Side-chain replacements in an antibody Fv directed at LIN-7 homolog B

LIN-7 homolog B is a scaffolding protein, represented here by its PDZ domain. The binding site spans exposed strands, a neighbouring helix and the surrounding loops.

Target sequence: GSSGSSGVVELPKTDEGLGFNIMGGKEQNSPIYISRVIPGGVADRHGGLKRGDQLLSVNGVSVEGEQHEKAVELLKAAQGSVKLVVRSGPSSG

Starting Fv: VH: QVQLQHSGGGLEQPGGSLRISCAASGFIFDYYTTSWVRQAPGKGLQWVSTIYQFDWDKHYADSVRGRFTVSRDTSKNMVYLQMNSLRVEDTALYYCVKEFDDDDFWGQGTLVTVSS VL: DIQMTQSPATLSVSPGETVTLSCRASQSISSDVAWYRHKAGQAPMILVSGGGTHASGAPARFSGSGYGTEFTLTITSLQSEDFAVYYCLQNNAHKLTFGQGTKVEVK

Co-folded model of the target and the binder:
């Protein structure tokens, strides 16, 4: 199979949050990645996000090479829904 | 350098209330997940509460649900744990923890004692 | 709730030895485990997480492994600061649980 496959995940933004964490960023010499999908949360129920996935964009805005705080601000600022583009992480799982 | 400074611990009566605090330097709480973990005397670690990066997503251990509330104050770069209806079994050293996930950082803890 | 059972409860060993600590989950948690070292009078320190991801501040002598319900932490060449209590934590569920701890003490 091809490596680095991308996926699109669209999540509703509700009072219960998005249901995942991110880590990494430019200041950490790391891509921004999904560090946790919170069990039973919005992201878990929708599917399509896995721990270790690289976050590439939020609502069409690239976060490749960006600071951690920029990615968090884009996710917090989203209204109605958030469209994520992700790339599968290096795990062989 | 990341530092977490605790305050607000002390002695309280059963049924009382207390707010404990964690101040951050070297990072901004709003952009990171924060957890509270406690250790009662002679016991192991027990998770208490988590507030995730996106404000609304808060979770609590069953033993504290309905009595404790976790929150953040962006202007002061602080995380709080409001503890109401305190019980003797809430006596513990309370830690705030940045990130929780693959790499985290722990404060030194603040002692809460609940006794009559 | 997911129970985490650690074994042994206490391990008496000499500096320089290699040891393996065990943690068993009451149900599959895939690789959603973390290991901590907790020395008396200090805050706990994360060592490894997930499928063996090494925490940035953790000494190289610590390694983790396991998937599903059985997990191990291996400590090669124990140092003086390694005589401490070790905890595993599951973060597979939103209600997190620590194991009861394994005390590693000097023989």
């Amino acid at each position: 199979g091809s490596s680095g496959s991308s996926g699109v995940v669209e999540l509703p933004k509700t009072d219960e949050g998005l249901g995942f964490n991110i880590m990494g960023g430019k200041e950490q010499n790391s891509p921004i990645y999904i560090s946790r999908v919170i069990p039973g949360g919005v992201a878990d129920r929708h599917g399509g996000l896995k721990r270790g996935d690289q976050l590439l964009s939020v609502n069409g805005v690239s976060v490749e090479g960006e600071q951690h705080e920029k990615a968090v601000e884009l996710l917090k600022a989203a209204q109605g829904s958030v469209k994520l583009v992700v790339r599968s992480g290096p795990s062989s799982g | 350098q990341v530092q977490l400074q605790h305050s607000g611990g002390g002695l309280e009566q059963p049924g009382g209330s207390l707010r404990i605090s964690c101040a951050a330097s070297g990072f901004i709480f709003d952009y990171y997940t924060t957890s509270w973990v406690r250790q009662a005397p002679g016991k192991g670690l027990q998770w208490v509460s988590t507030i995730y990066q996106f404000d609304w997503d808060k979770h609590y251990a069953d033993s504290v649900r309905g009595r404790f509330t976790v929150s953040r104050d962006t202007s002061k770069n602080m995380v709080y744990l409001q503890m109401n209806s305190l019980r003797v079994e809430d006596t513990a050293l309370y830690y705030c923890v940045k990130e929780f996930d693959d790499d985290d950082f722990w404060g030194q803890g603040t002692l809460v004692t609940v006794s009559s | 709730d997911i129970q985490m059972t650690q074994s042994p409860a206490t391990l008496s060993v000499s500096p320089g030895e290699t040891v393996t600590l065990s943690c068993r989950a009451s149900q599959s948690i895939s690789s959603d485990v973390a290991w901590y070292r907790h020395k008396a009078g200090q805050a706990p320190m994360i060592l490894v997480s997930g499928g063996g991801t090494h925490a940035s501040g953790a000494p190289a002598r610590f390694s983790g492994s396991g998937y599903g319900t059985e997990f191990t932490l291996t400590i090669t060449s124990l140092q003086s600061e390694d005589f401490a209590v070790y905890y595993c934590l599951q973060n597979n569920a939103h209600k997190l649980t620590f194991g009861q701890g394994t005390k590693v003490e000097v023989k």

All structures and binding effects described here come from computation, not measurement. Binder residues are marked HC (heavy chain) or LC (light chain), and unmarked residues belong to the target. Numbering is sequential along each chain rather than following an antibody scheme. Each mutant is made from and compared with the working design, the best so far.

1. HC D30Y and HC E99Y replace a CDR-H1 aspartate that has a backbone hydrogen bond to K76 and a CDR-H3 glutamate that grazes M23. The mutant is predicted to lose affinity and is discarded. It has no reliably modelled binding position, so the effects of added bulk and lost charge cannot be separated.

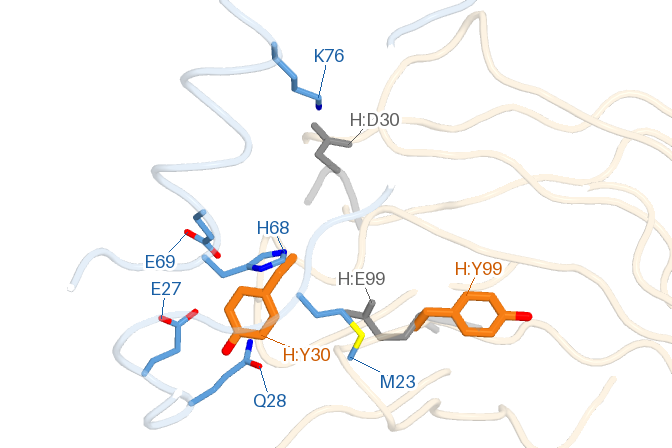
HC D30Y and HC E99Y overlaid on the earlier design's pose near M23, H68 and K76, with old side chains gray, new ones orange and target residues blue. In every panel, a dashed line is a polar contact in that particular model; a bond that most other predictions lack is treated as absent in the text.

2. HC F54I replaces a CDR-H2 ring lying against F20, V72, L75 and K76, while HC D102F changes a CDR-H3 residue skirting M23, Y33 and R51. In the model, this mutant engages the target more strongly than the working design, and both replacements are kept. HC I54 retains F20 and L75, and HC F102 only brushes Y33 and R51. Isoleucine plausibly suits the hydrophobic patch, but the contacts do not reveal which replacement helps.

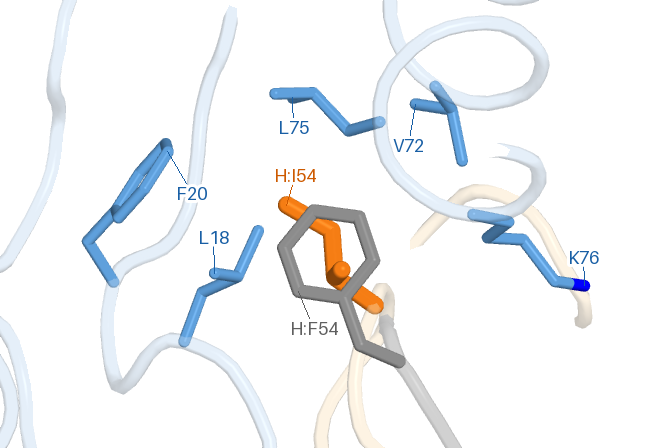
HC F54I among L18, F20, V72, L75 and K76.

3. HC Y31P removes a tyrosine that rests against E69, V72 and E73 and hydrogen-bonds to E73 and, through its backbone, H68. HC D55G removes an aspartate that contacts G17 and bonds to the L18 backbone. The binder with both is predicted to underperform the working design by a wide margin and is dropped. No dependable complex emerges. Proline lacks a backbone hydrogen-bond donor and glycine adds flexibility, so either could disturb its loop.

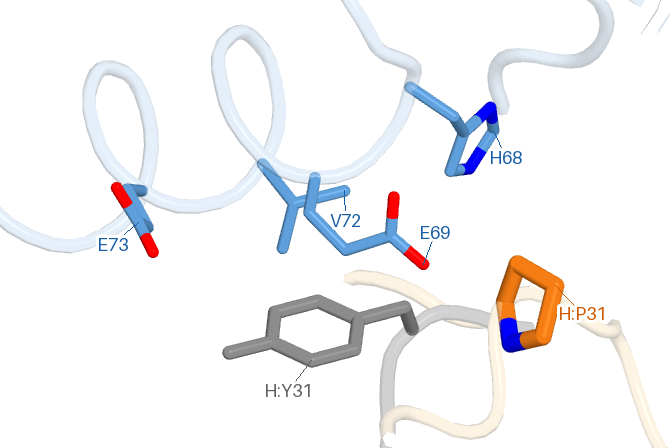
HC Y31P beside H68, E69, V72 and E73.

4. LC D32Y replaces the salt-bridge partner of R51, and LC A93F changes a residue whose backbone bonds to R36. The predicted outcome is essentially unchanged affinity, and the working design stands. LC Y32 lies against R51 and bonds to its backbone, perhaps compensating for the salt bridge. LC F93 preserves the R36 bond.

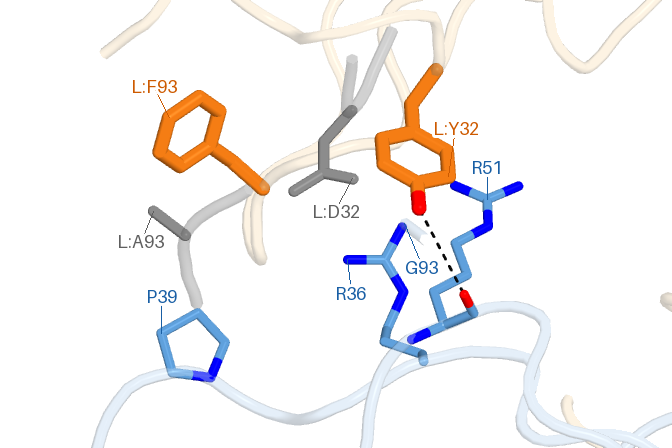
LC D32Y and LC A93F with R36, P39 and R51.

5. HC I54G strips away the side chain touching F20 and L75, and LC S30R alters a position without steady target contact. The binder bearing them is expected to stick far worse than the working design and is set aside. Its placement is uncertain, but emptying the hydrophobic patch is a likely cause.

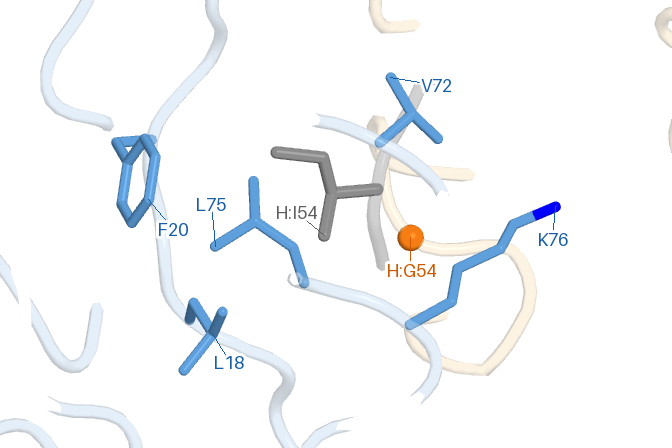
HC I54G near L18, F20, V72 and L75.

6. HC Y31L replaces the tyrosine spanning E69, V72 and E73, while LC D32G removes the aspartate paired with R51. This mutant is predicted to lose affinity and is not kept. Leucine holds H68, E69 and V72 but loses E73, and glycine makes no lasting contact. Either missing polar interaction could account for the decline.

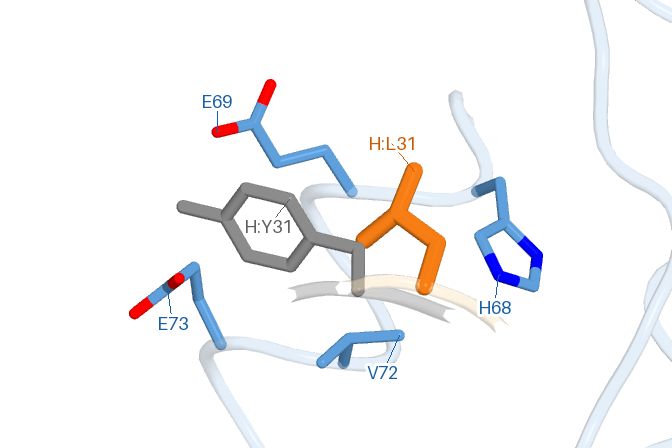
HC Y31L alongside H68, E69, V72 and E73.

7. HC I28H changes a residue that grazes E69, and HC D101T changes one now resting against M23. The modelled mutant engages the target about as strongly as the working design, which is retained. Neither new residue has a steady contact, although HC D30 gains a backbone bond to K76. The two original side chains appear to contribute little.

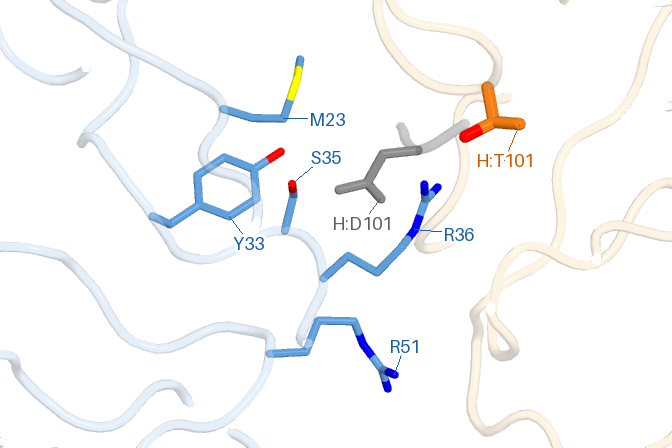
HC D101T near M23, Y33, S35, R36 and R51.

8. HC D101S replaces the same aspartate against M23, and LC S30W enlarges a serine with no regular partner. The binder with these is predicted to roughly match the working design and is not adopted. HC S101 leaves M23, LC W30 reaches the terminal G93, and HC contacts form with E69 and K76. A probably flexible chain end may offer tryptophan little to hold.

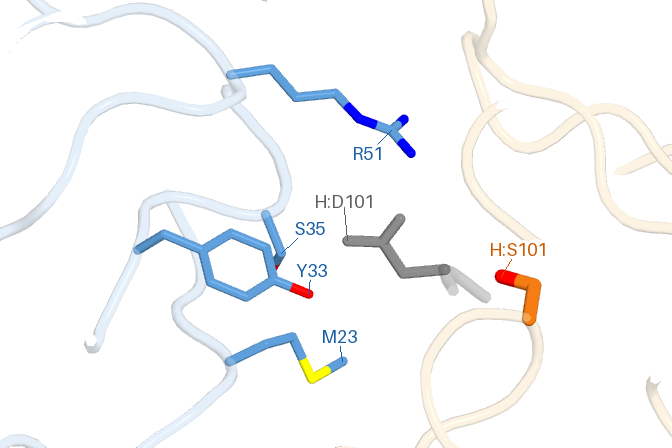
HC D101S near M23, Y33, S35 and R51.

9. HC D101V and LC D32E replace the aspartates contacting M23 and R51, respectively. The predicted outcome is no appreciable change in affinity, so neither is carried forward. Valine loses M23, while glutamate keeps the salt bridge and also lies along R51. This exposed arginine seems to accept either length of acid.

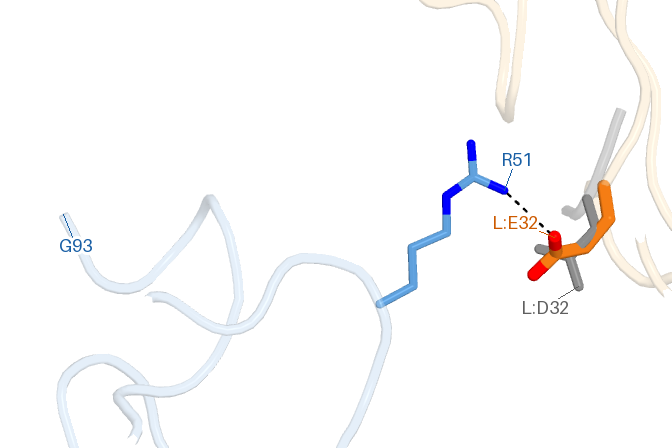
LC D32E with R51 and G93.

10. HC Y31H replaces the tyrosine bonded to E73, and LC G50E adds a side chain at the margin of R51. The binder bearing them is expected to stick less well than the working design and is discarded. LC E50 contacts R51 and HC D30 gains a salt bridge to K76, but histidine, like leucine, keeps H68, E69 and V72 while losing E73. The repeated pattern suggests that tyrosine's reach and hydroxyl matter, though no mutant isolates them.

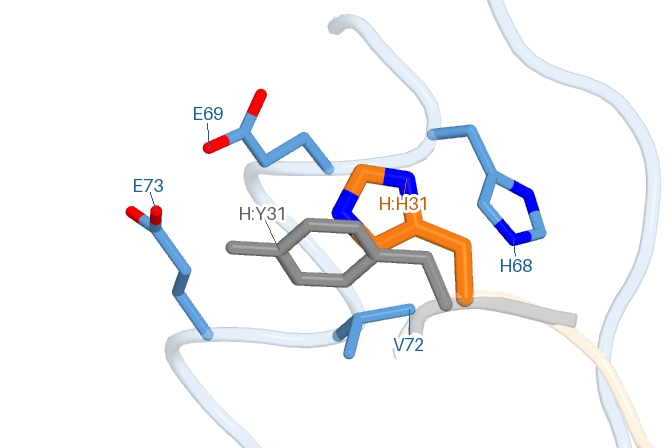
HC Y31H beside H68, E69, V72 and E73.

11. HC W56D replaces a tryptophan that only brushes K76, and LC A93D replaces the alanine whose backbone bonds to R36. The mutant is predicted to gain affinity and becomes the working design. Both positions keep their contacts. HC Q53 adds a backbone bond to K76, but so it does in several neutral mutants, leaving the gain unexplained by contacts. Longer-range attraction between the new acids and K76 or R36 is one possibility.

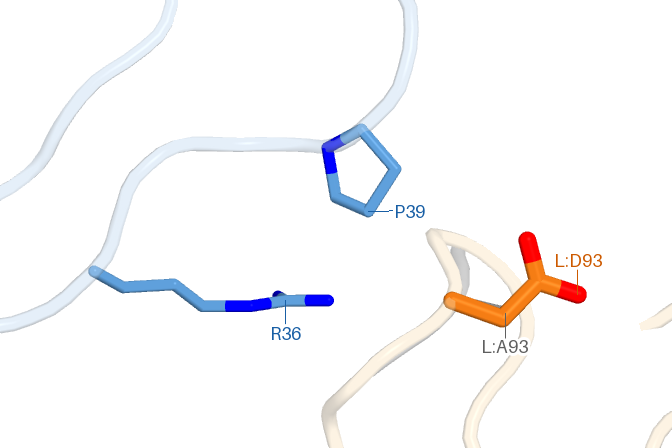
LC A93D next to R36 and P39.

12. HC Y32D and HC F102L remove rings that now rest against H68 and M23, respectively. In the model, this mutant engages the target far less strongly than the working design, and it is dropped. It cannot be placed with confidence. Lost aromatic packing may be responsible, as may a new acid near E27 and E69.

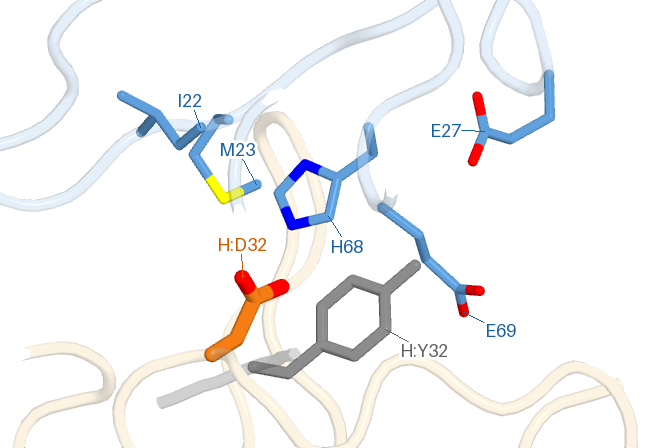
HC Y32D overlaid on the earlier design's pose near M23, E27, H68 and E69.

13. LC G50A alters the glycine bordering R51, and LC N91H replaces an asparagine that hydrogen-bonds to R51 and, through its backbone, R36. The binder with both is predicted to underperform the working design and is set aside. The R36 bond survives, but both positions lose R51, and framework residue HC R72 approaches the similarly charged K76. A poorer fit around R51 is a plausible cause.

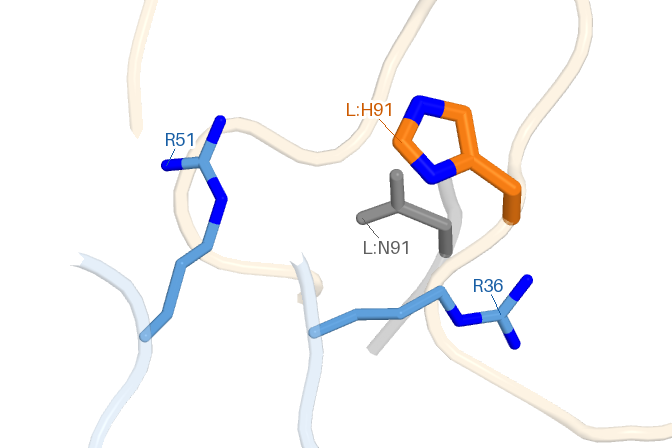
LC N91H with R36 and R51.

14. HC D30F replaces an aspartate now in marginal contact with V72 and K76, and LC L96Y replaces a CDR-L3 leucine that scarcely reaches R36. The predicted outcome is a large gain in affinity, and both are carried forward. HC F30 lies against K76 and makes a backbone bond to it, while LC Y96 both contacts and hydrogen-bonds to R36. HC E99 gains a bond to N21, although HC Y52 loses N21, LC N91 loses R51, and HC R72 nears K76. Aromatic rings often pack well against long basic side chains, which may explain a contribution from either replacement.

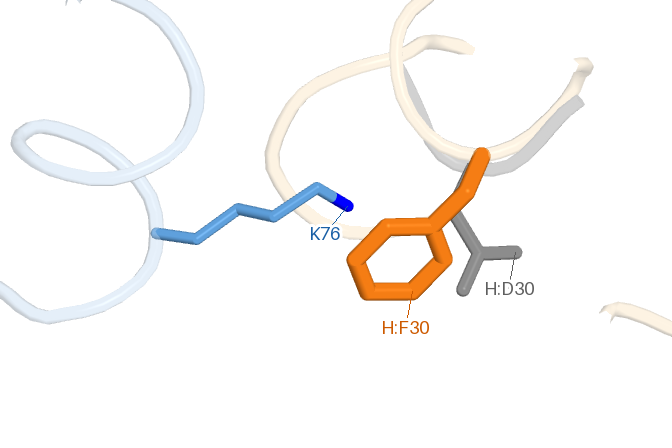
HC D30F beside K76.

15. HC Q53A shortens a glutamine that contacts N21 and I22 and bonds to the I22 backbone, and LC H94Y replaces a histidine grazing R36 and P39. The binder bearing them is expected to stick worse than the working design and is not kept. HC A53 retains only the backbone bond to K76, and LC Y94 remains peripheral. Neighbouring residues add packing, but HC D55 loses a salt bridge to K13. Losing glutamine's bond to the strand edge probably contributes.

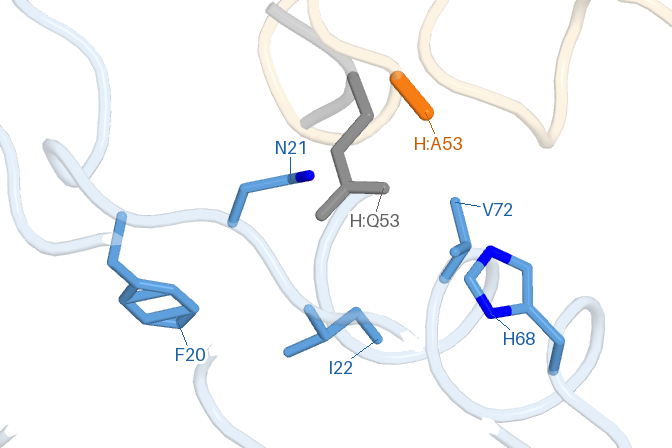
HC Q53A among F20, N21, I22, H68 and V72.

16. LC N91Y replaces the asparagine whose backbone bonds to R36, and LC H94Y again changes the histidine near R36 and P39. The mutant is predicted to lose affinity and is discarded. LC Y91 trades R36 for packing against R51, while LC Y94 only skims I38 and P39. HC Y52 and LC D93 also lose their R36 bonds, and HC E99 its N21 bond. A new salt bridge from HC D101 to R36 apparently cannot offset this disruption.

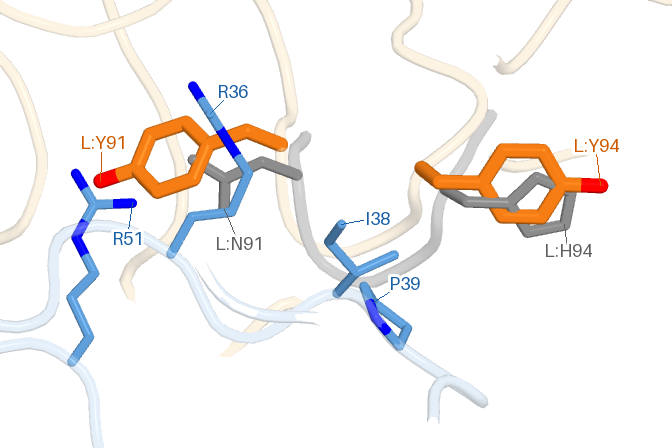
LC N91Y and LC H94Y with R36, I38, P39 and R51.

The best design overall is mutant 14, which is predicted to bind far better than the starting Fv and has a confidently modelled interface. It carries HC D30F, HC F54I, HC W56D, HC D102F, LC A93D and LC L96Y.

Final Fv: VH: QVQLQHSGGGLEQPGGSLRISCAASGFIFFYYTTSWVRQAPGKGLQWVSTIYQIDDDKHYADSVRGRFTVSRDTSKNMVYLQMNSLRVEDTALYYCVKEFDFDDFWGQGTLVTVSS VL: DIQMTQSPATLSVSPGETVTLSCRASQSISSDVAWYRHKAGQAPMILVSGGGTHASGAPARFSGSGYGTEFTLTITSLQSEDFAVYYCLQNNDHKYTFGQGTKVEVK

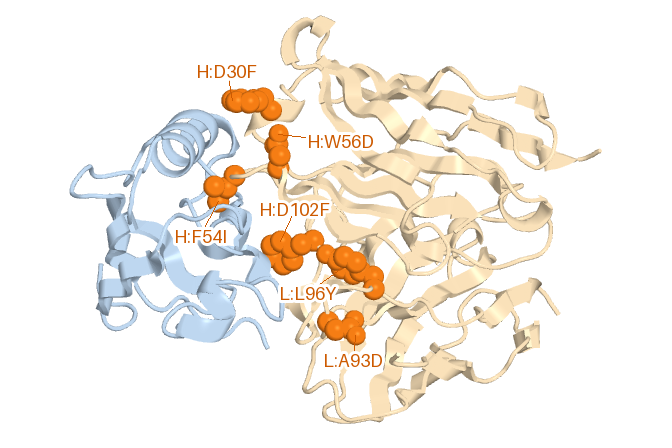
The whole final complex, with the target pale blue, the binder pale orange and side chains that differ from the start as orange spheres.

Because replacements come in pairs, preferences at single positions remain inferences. Along the target helix, the predictions favor aromatic side chains: HC F30 against K76, HC Y31 reaching E73, and HC Y32 against H68. They favor hydrophobic groups at HC 54, facing F20 and L75, and at HC 102, facing M23. Polar side chains suit the exposed target backbone, with HC Q53 bonding to I22 and HC D55 to L18. Around R36, they favor LC Y96 within a hydrogen-bond network that includes HC Y52, LC N91 and LC D93, and acids at HC 56 and LC 93 suit the nearby positive charges.

HC 28 and HC 101 appear tolerant, as does LC 32 provided it still engages R51. The predictions argue against glycine in the contacting part of CDR-H2, shortening HC Q53, replacing either CDR-H1 tyrosine, or placing a ring at LC 91.